Researcher: The target is bacterial 6-carboxy-5,6,7,8-tetrahydropterin synthase: MYRLGMRRKFSARHHLIGGDWGDENVEHSHNYQLELILEKKELDQHGFLVDIVEVEHHLDEVTAVFQGQYLNTLAAFEGINPSIERLANVIHDIFTKRLESFQLEALTVTIWEDDIAWTSYRATL

The starting nanobody is: QVQLQESGGGLVQAGGSLRLSCAASGSTISDDLAGWYRQAPGKQREFVAISFKNILIYAGSVKGRFTISRDNAKNTVYLQMNSLEPEDTAVYYCNVDSRTGSYWGQGTQVTVSA

Computed backbone of the complex, before any changes:
Amino acid sequence: MYRLGMRRKFSARHHLIGGDWGDENVEHSHNYQLELILEKKELDQHGFLVDIVEVEHHLDEVTAVFQGQYLNTLAAFEGINPSIERLANVIHDIFTKRLESFQLEALTVTIWEDDIAWTSYRATL
Amino acid sequence: QVQLQESGGGLVQAGGSLRLSCAASGSTISDDLAGWYRQAPGKQREFVAISFKNILIYAGSVKGRFTISRDNAKNTVYLQMNSLEPEDTAVYYCNVDSRTGSYWGQGTQVTVSA
Repeated sequence: MYRLGMRRKFSARHHLIGGDWGDENVEHSHNYQLELILEKKELDQHGFLVDIVEVEHHLDEVTAVFQGQYLNTLAAFEGINPSIERLANVIHDIFTKRLESFQLEALTVTIWEDDIAWTSYRATL
Repeated sequence: QVQLQESGGGLVQAGGSLRLSCAASGSTISDDLAGWYRQAPGKQREFVAISFKNILIYAGSVKGRFTISRDNAKNTVYLQMNSLEPEDTAVYYCNVDSRTGSYWGQGTQVTVSA
């Protein structure tokens, strides 16, 4: 199966609830890296998995949605911690819908919170 | 194919309210990602609000003033705009991402006077 990966960065704010997390209990900012991996069995007639420019537009639009957000105020995170695991799932839902016409075999969203820690959500489509 | 028709734009004084409507035809959009975008003269088009499942996200500049909503019986998406400011002046576009692709309305002008 062929795989295509692309990356964008965005910044957002959050805080953690339901425990003693130190500095994480106070509103703070992260520079997230978003990676999107598309999987398909076949290439098009030109040998490409997808039109990269079209996917880049979707990446830019989705990152613009999250840029500068206070994640705890989003309805999807009401009353729960906006962990990178949950953020990856929310972003995966959005991309699943935006890219539905591409008829992908699978989609993976990976979120880095810093240079070290990441999470990934993958689903077959 | 989905066809989108915006309405409800116009001229309003600062502090006023408008409700934009985006009527969809050709297909039901209740399960689709719906959004509002705007473009001021000489600027790039910018995100205003999106709605999809339990996902409801607003641009920081409009949060608390604007509300996106749906009436699935009318196959229509709304943008309620309160406490309008001159910087909200723009052409507002409705967008729907569906199984068959991404669809855009023609735009409706909103002008907010001081």

Modeller: Every structure and effect described here is a computed prediction, with no binding measurements behind it.

Researcher: With each chain numbered sequentially, the first substitution in the binder is S to N at position 98. Does this variant show enhanced predicted affinity over the start?

Modeller: No, greatly diminished. S98, in CDR3, only grazes target K97 and E100, yet the variant has no reliable placement on the target. Those light contacts don't explain so large a loss. The starting design remains the parent, the best so far, on which the next round builds.

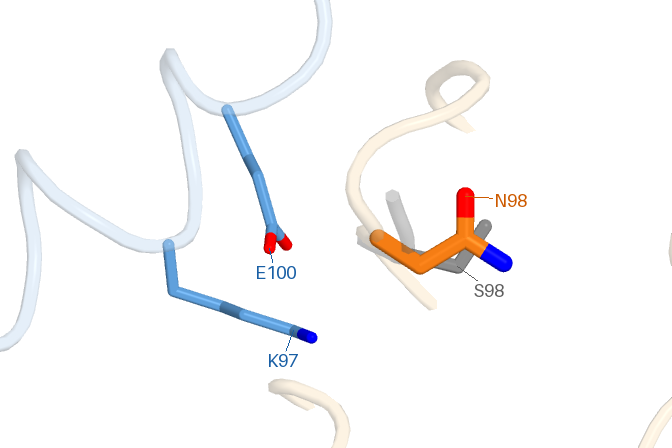
S to N at position 98, overlaid on the parent's pose, with the old side chain gray, the new one orange and target K97 and E100 blue. These views use one predicted model apiece and draw its polar contacts as dashes; the description keeps to bonds found in a majority of the models.

Researcher: How do D to Y at position 32, L to G at position 33 and N to T at position 54 alter the modelled interaction?

Modeller: It is sharply diminished, with no convincing pose. In the parent's CDR1, D32 forms a salt bridge with target K97 and L33 rests against target I94, while N54 in CDR2 skims target A75 and A76. Removing both a charge and a hydrophobic side chain could be costly, though the three effects can't be separated.

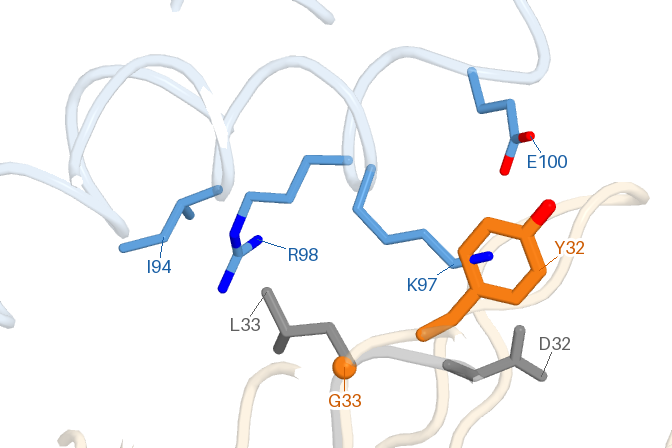
L to G at position 33 and D to Y at position 32, overlaid on the parent's pose beside target I94, K97, R98 and E100.

Researcher: Is predicted binding gained or reduced with F to R at position 52?

Modeller: Reduced, by a wide margin. F52 in CDR2 lies against target D93 and K97. Arginine could in principle pair with that aspartate, but no dependable complex emerges. It may suffer from bringing positive charge beside the lysine, where a nonpolar face used to sit.

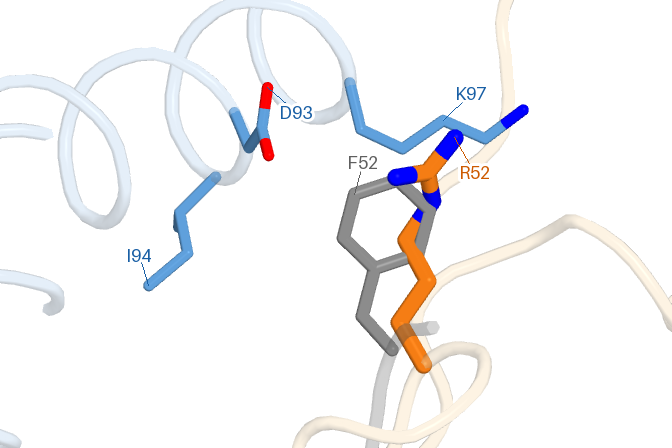
F to R at position 52, overlaid on the parent's pose beside target D93, I94 and K97.

Researcher: Does N to E at position 54 enhance predicted affinity over the parent?

Modeller: No, it is much diminished. At this CDR2 position, glutamate brushes target loop residues A75 and A76 just as asparagine does, so the contacts leave the drop unexplained.

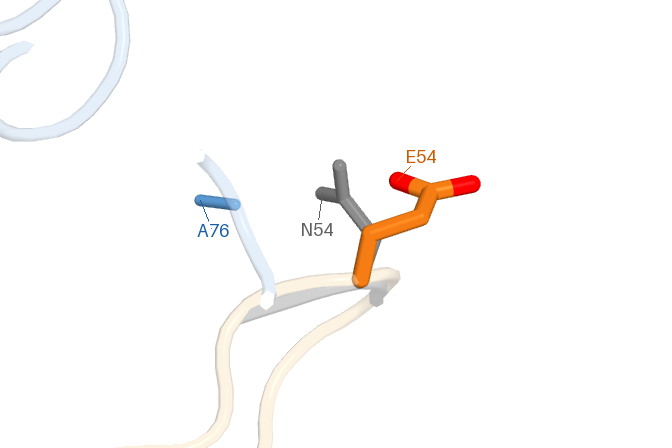
N to E at position 54, near target A76.

Researcher: How does D to Y at position 31 alter the computed interaction?

Modeller: It is greatly diminished. D31 in CDR1 makes a backbone hydrogen bond to target K97, and the tyrosine variant can't be placed with confidence. A backbone bond needn't depend on the side chain, so the cause is uncertain, although a bulky ring might disturb the loop.

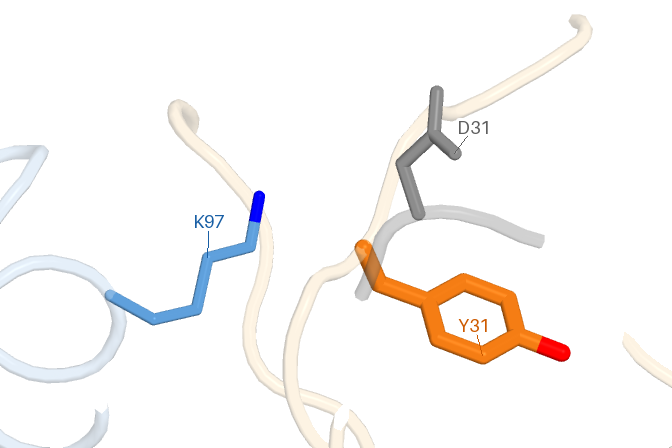
D to Y at position 31, overlaid on the parent's pose beside target K97.

Researcher: Is predicted binding gained or reduced with F to L at position 52, L to F at position 56 and I to L at position 57?

Modeller: Heavily reduced. In CDR2, L52 still meets target D93 and K97, and F56 makes fuller contact with target A75. L57 keeps target V65, F66 and L74 but loses Q69. Elsewhere, binder L33 gains contact with target K97 and R98, while binder D97 stops resting against R98. The altered branching at position 57 may matter, but this round can't single out a cause.

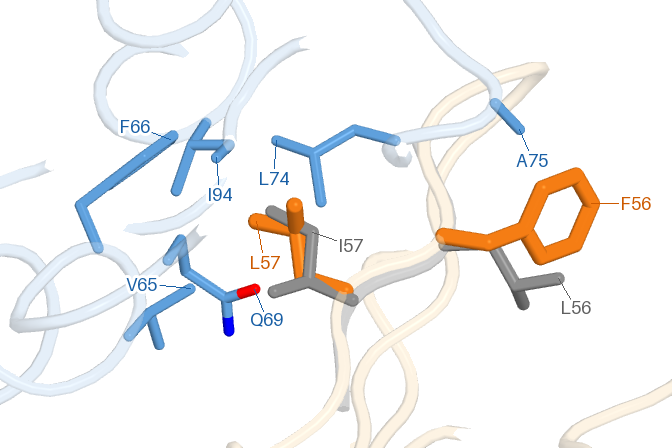
I to L at position 57 and L to F at position 56, with target V65, F66, Q69, L74, A75 and I94.

Researcher: Does the variant with I to V at position 57, D to W at position 97 and R to K at position 99 show enhanced predicted affinity?

Modeller: Yes, enhanced, and it becomes the parent. In CDR3, W97 gives up the aspartate's salt bridge with target R98 but lies against both R98 and H58. A broad indole ring suits arginine and histidine neighbours, which may repay the lost charge pair. Binder V57 loses target F66, and K99 touches target E100 as the arginine did. Binder L56 also settles against target A75, while framework Y37 loses its hydrogen bond to target R98. This round alone can't assign the credit.

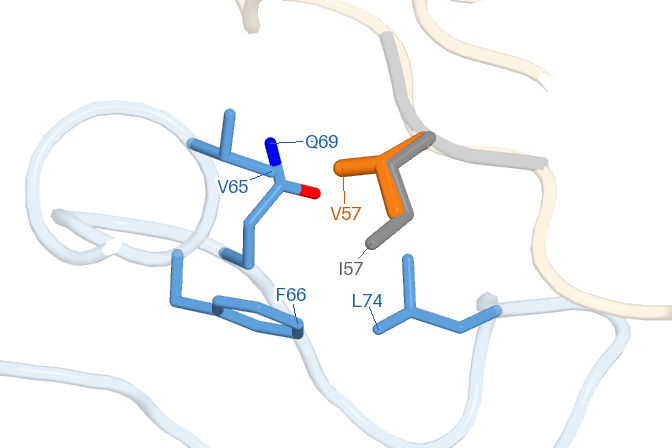
I to V at position 57, with target V65, F66, Q69 and L74.

Researcher: How do L to E at position 33, N to W at position 54 and I to V at position 55 alter the modelled interaction?

Modeller: It is severely diminished, and no trustworthy pose remains. In this parent, binder L33 rests on target R98, N54 on target A76, and I55 on target V90 and I94. The variant puts a charge in place of a leucine, adds bulk beside a target loop and trims a hydrophobic contact. Any of these could be responsible.

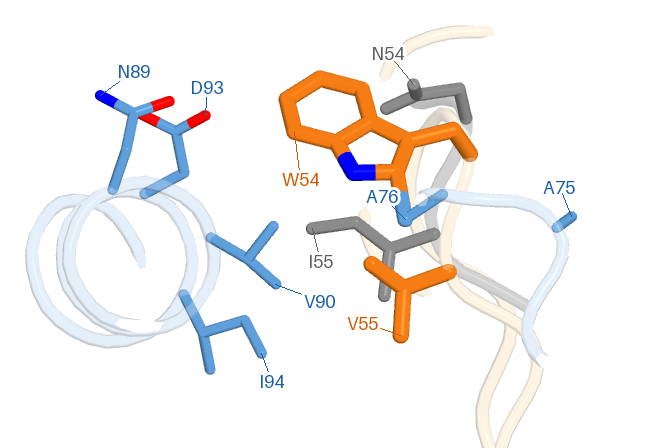
N to W at position 54 and I to V at position 55, with target A75, A76, V90, D93 and I94.

Researcher: Is computed binding gained or reduced with L to F at position 33 and W to D at position 97?

Modeller: Greatly reduced, with the binder's placement uncertain. Binder L33 and W97 both touch target R98, and W97 also reaches target H58, so two of that arginine's partners change at once. The starting design does dock with aspartate at 97, which suggests that the phenylalanine, or its combination with the other changes, contributes.

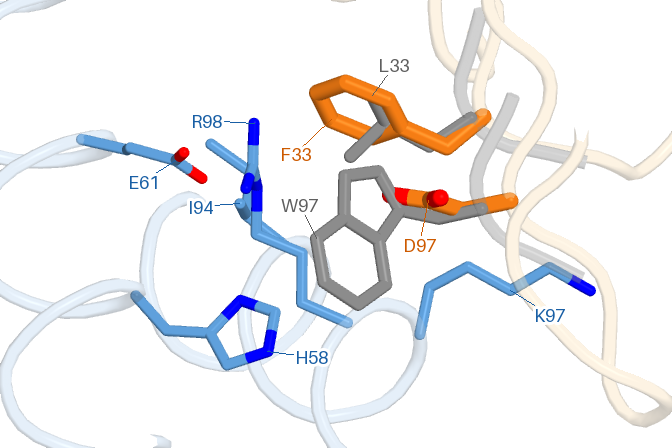
W to D at position 97 and L to F at position 33, with target H58, E61, I94, K97 and R98.

Researcher: Do V to I at position 57 and K to R at position 99 enhance predicted affinity over the parent?

Modeller: Yes, it is enhanced, and both are carried forward. Binder I57 regains target F66 while keeping V65, Q69 and L74, so its extra carbon plausibly fills this largely hydrophobic patch better. R99 meets target E100 as lysine did, though it may contribute too. Both substitutions restore starting residues, so the new parent differs from the start only by D to W at position 97. That isolates the tryptophan as a predicted gain.

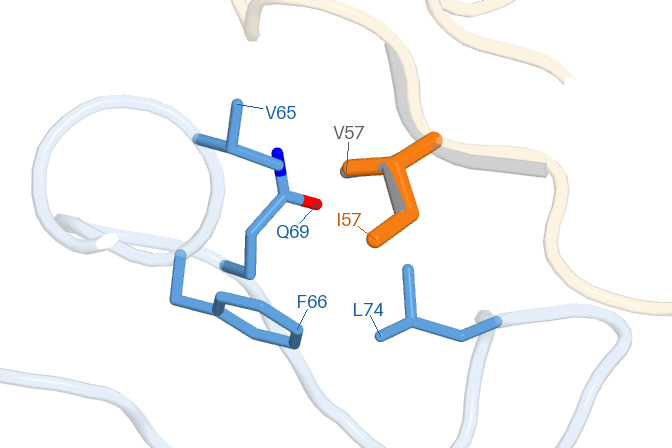
V to I at position 57, with target V65, F66, Q69 and L74.

Researcher: What do I to Y at position 57 and T to S at position 100 do to the modelled interaction?

Modeller: They diminish it sharply, leaving no credible pose. Binder I57 sits among target V65, F66, Q69 and L74, whereas T100 in CDR3 only skims target S101. A large ring with a polar tip may not fit the isoleucine's space, making it the likelier cause, though neither substitution is tested alone.

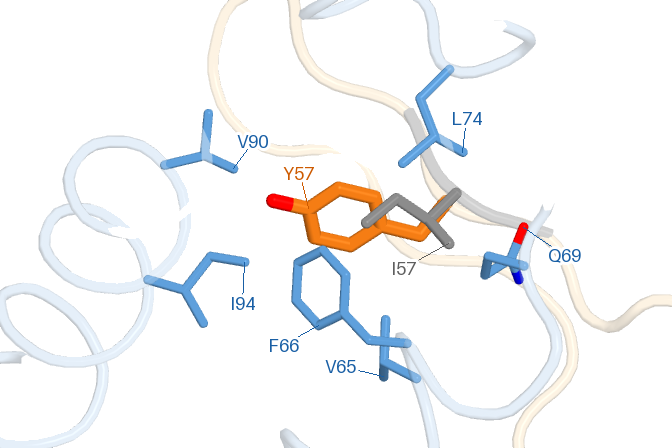
I to Y at position 57, overlaid on the parent's pose beside target V65, F66, Q69, L74, V90 and I94.

Researcher: Is predicted binding gained or reduced with A to V at position 34?

Modeller: Neither; it's about the same. This CDR1 position makes no persistent contact with the target as alanine or valine, which probably explains the tolerance. The parent keeps its alanine.

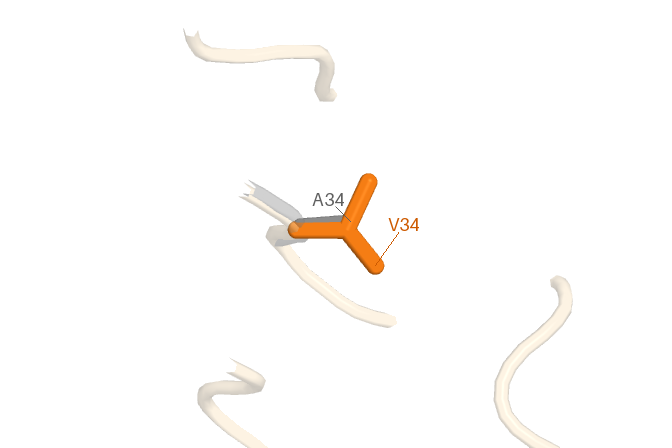
A to V at position 34, with no target residue close enough to be drawn.

Researcher: Does F to L at position 52, on its own, enhance predicted affinity over the parent?

Modeller: Yes, it is enhanced, and this becomes the parent. Leucine touches target D93, I94 and K97, just as phenylalanine does. Nearby, binder L33 gains contact with target K97, while binder D32 stops resting against that lysine and comes near the like charge of target E100. These mixed shifts don't clearly explain the gain, though a smaller nonpolar side chain may sit more comfortably on the helix. The same substitution was part of the earlier triple with positions 56 and 57, so a poor combination can include a change that helps in another setting.

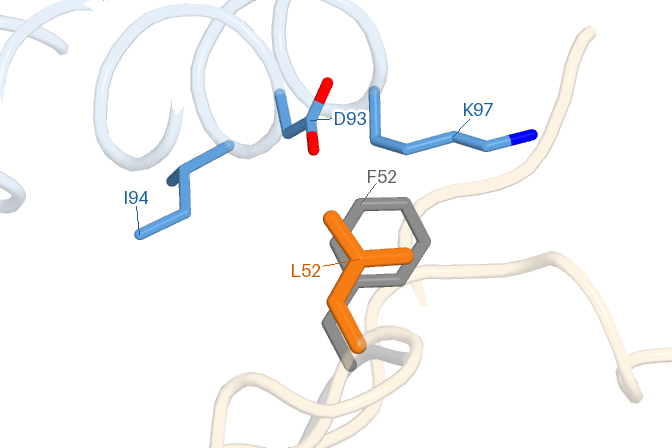
F to L at position 52, with target D93, I94 and K97.

Researcher: How do I to A at position 50 and I to T at position 55 alter the computed interaction?

Modeller: It is greatly diminished, with no reliable complex. In the parent's CDR2, I50 covers target V65 and I55 covers target V90 and I94. Alanine is much shorter and threonine more polar, so both probably leave hydrophobic target surface poorly matched. Their separate shares are unknown.

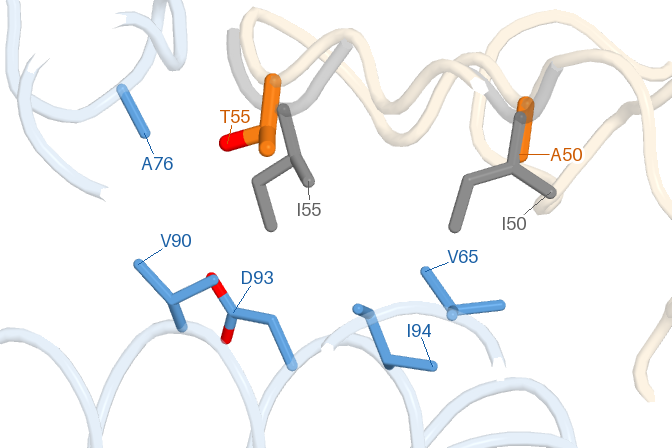
I to T at position 55 and I to A at position 50, overlaid on the parent's pose beside target V65, A76, V90, D93 and I94.

Researcher: Is predicted binding gained or reduced with just I to V at position 55?

Modeller: Reduced. Binder V55 still reaches target V90 but loses I94. Valine keeps the branched, nonpolar character and is only one carbon smaller, so the position seems to need isoleucine's reach to span both residues.

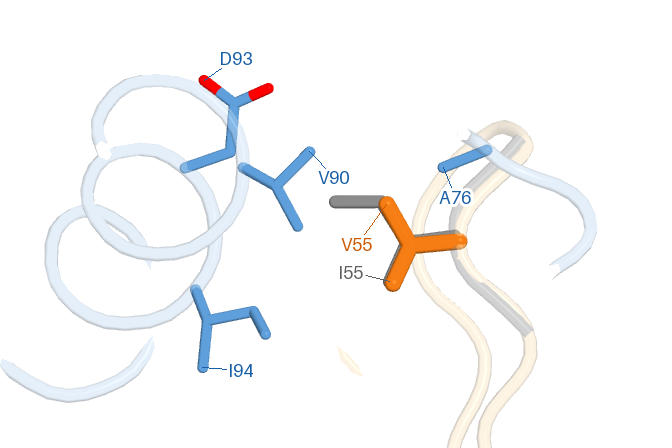
I to V at position 55, with target A76, V90, D93 and I94.

Researcher: Does S to T at position 98 enhance modelled affinity over the parent?

Modeller: No, it is comparable, and serine stays. Binder T98 grazes target K97 and E100 as serine does, and adds a faint touch on S101. Given the large loss with asparagine in the starting design, this position may prefer a small hydroxyl side chain, perhaps for the loop's shape.

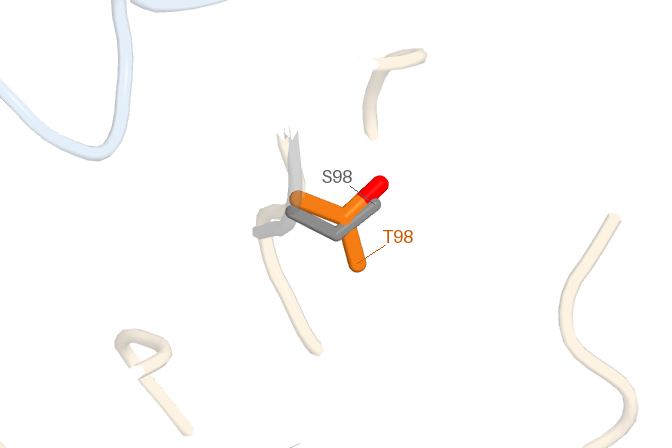
S to T at position 98, with no target residue close enough to be drawn.

Researcher: How do D to G at position 31, L to I at position 33 and Y to F at position 58 alter the predicted interaction?

Modeller: It is much diminished. Yet binder G31 and F58 keep the backbone hydrogen bonds to target K97 and Q69 respectively, and I33 adds target I94 to its contacts with K97 and R98. The contacts don't account for the loss. Glycine might loosen CDR1, but no single substitution can be blamed.

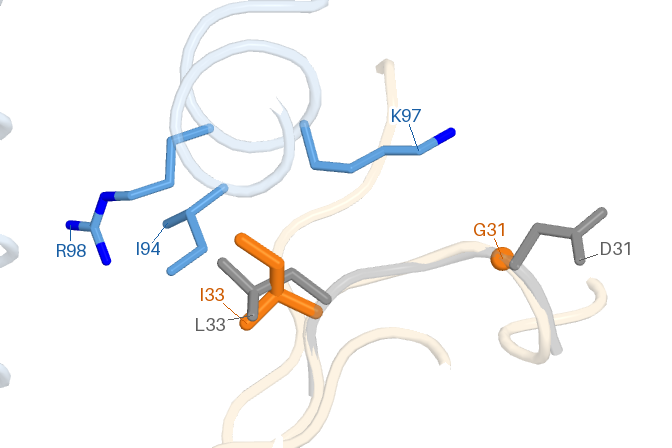
L to I at position 33 and D to G at position 31, with target I94, K97 and R98.

Researcher: Which design is best overall?

Modeller: The one carrying F to L at position 52 and D to W at position 97. It has a confidently modelled interface and is predicted to bind far better than the start: QVQLQESGGGLVQAGGSLRLSCAASGSTISDDLAGWYRQAPGKQREFVAISLKNILIYAGSVKGRFTISRDNAKNTVYLQMNSLEPEDTAVYYCNVWSRTGSYWGQGTQVTVSA

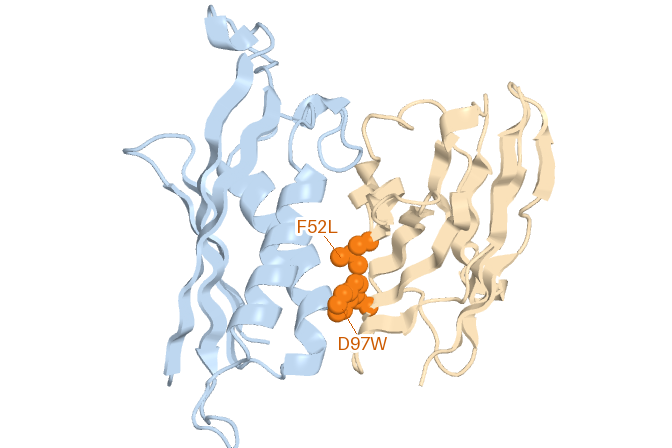
The whole final complex, with the target pale blue, the binder pale orange and the substituted side chains L52 and W97 as orange spheres.

Researcher: What does this target want from a binder?

Modeller: The predictions favor closely fitted nonpolar side chains in CDR2. Isoleucine at 57 sits against target V65, F66, Q69 and L74, and isoleucine at 55 spans target V90 and I94. Leucine at 52 lies along target D93, I94 and K97, while I50 and framework F47 cover target V65. In CDR3, they favor tryptophan at 97 against target H58 and R98, even at the cost of a salt bridge, with CDR1's L33 also touching R98.

Polar contacts surround that core. Binder D32 and K53 form salt bridges with target K97 and D93 respectively. Binder D31, N54 and Y58 make backbone hydrogen bonds, and framework K63 bonds to target Q69 and T73.

The predictions disfavor arginine at 52, a shorter side chain at 55 and, on the weaker evidence of combined substitutions, replacing L33 or I57. Positions with light or backbone-only contact also call for care, since tyrosine at 31, glutamate at 54 and asparagine at 98 each bring a large predicted loss.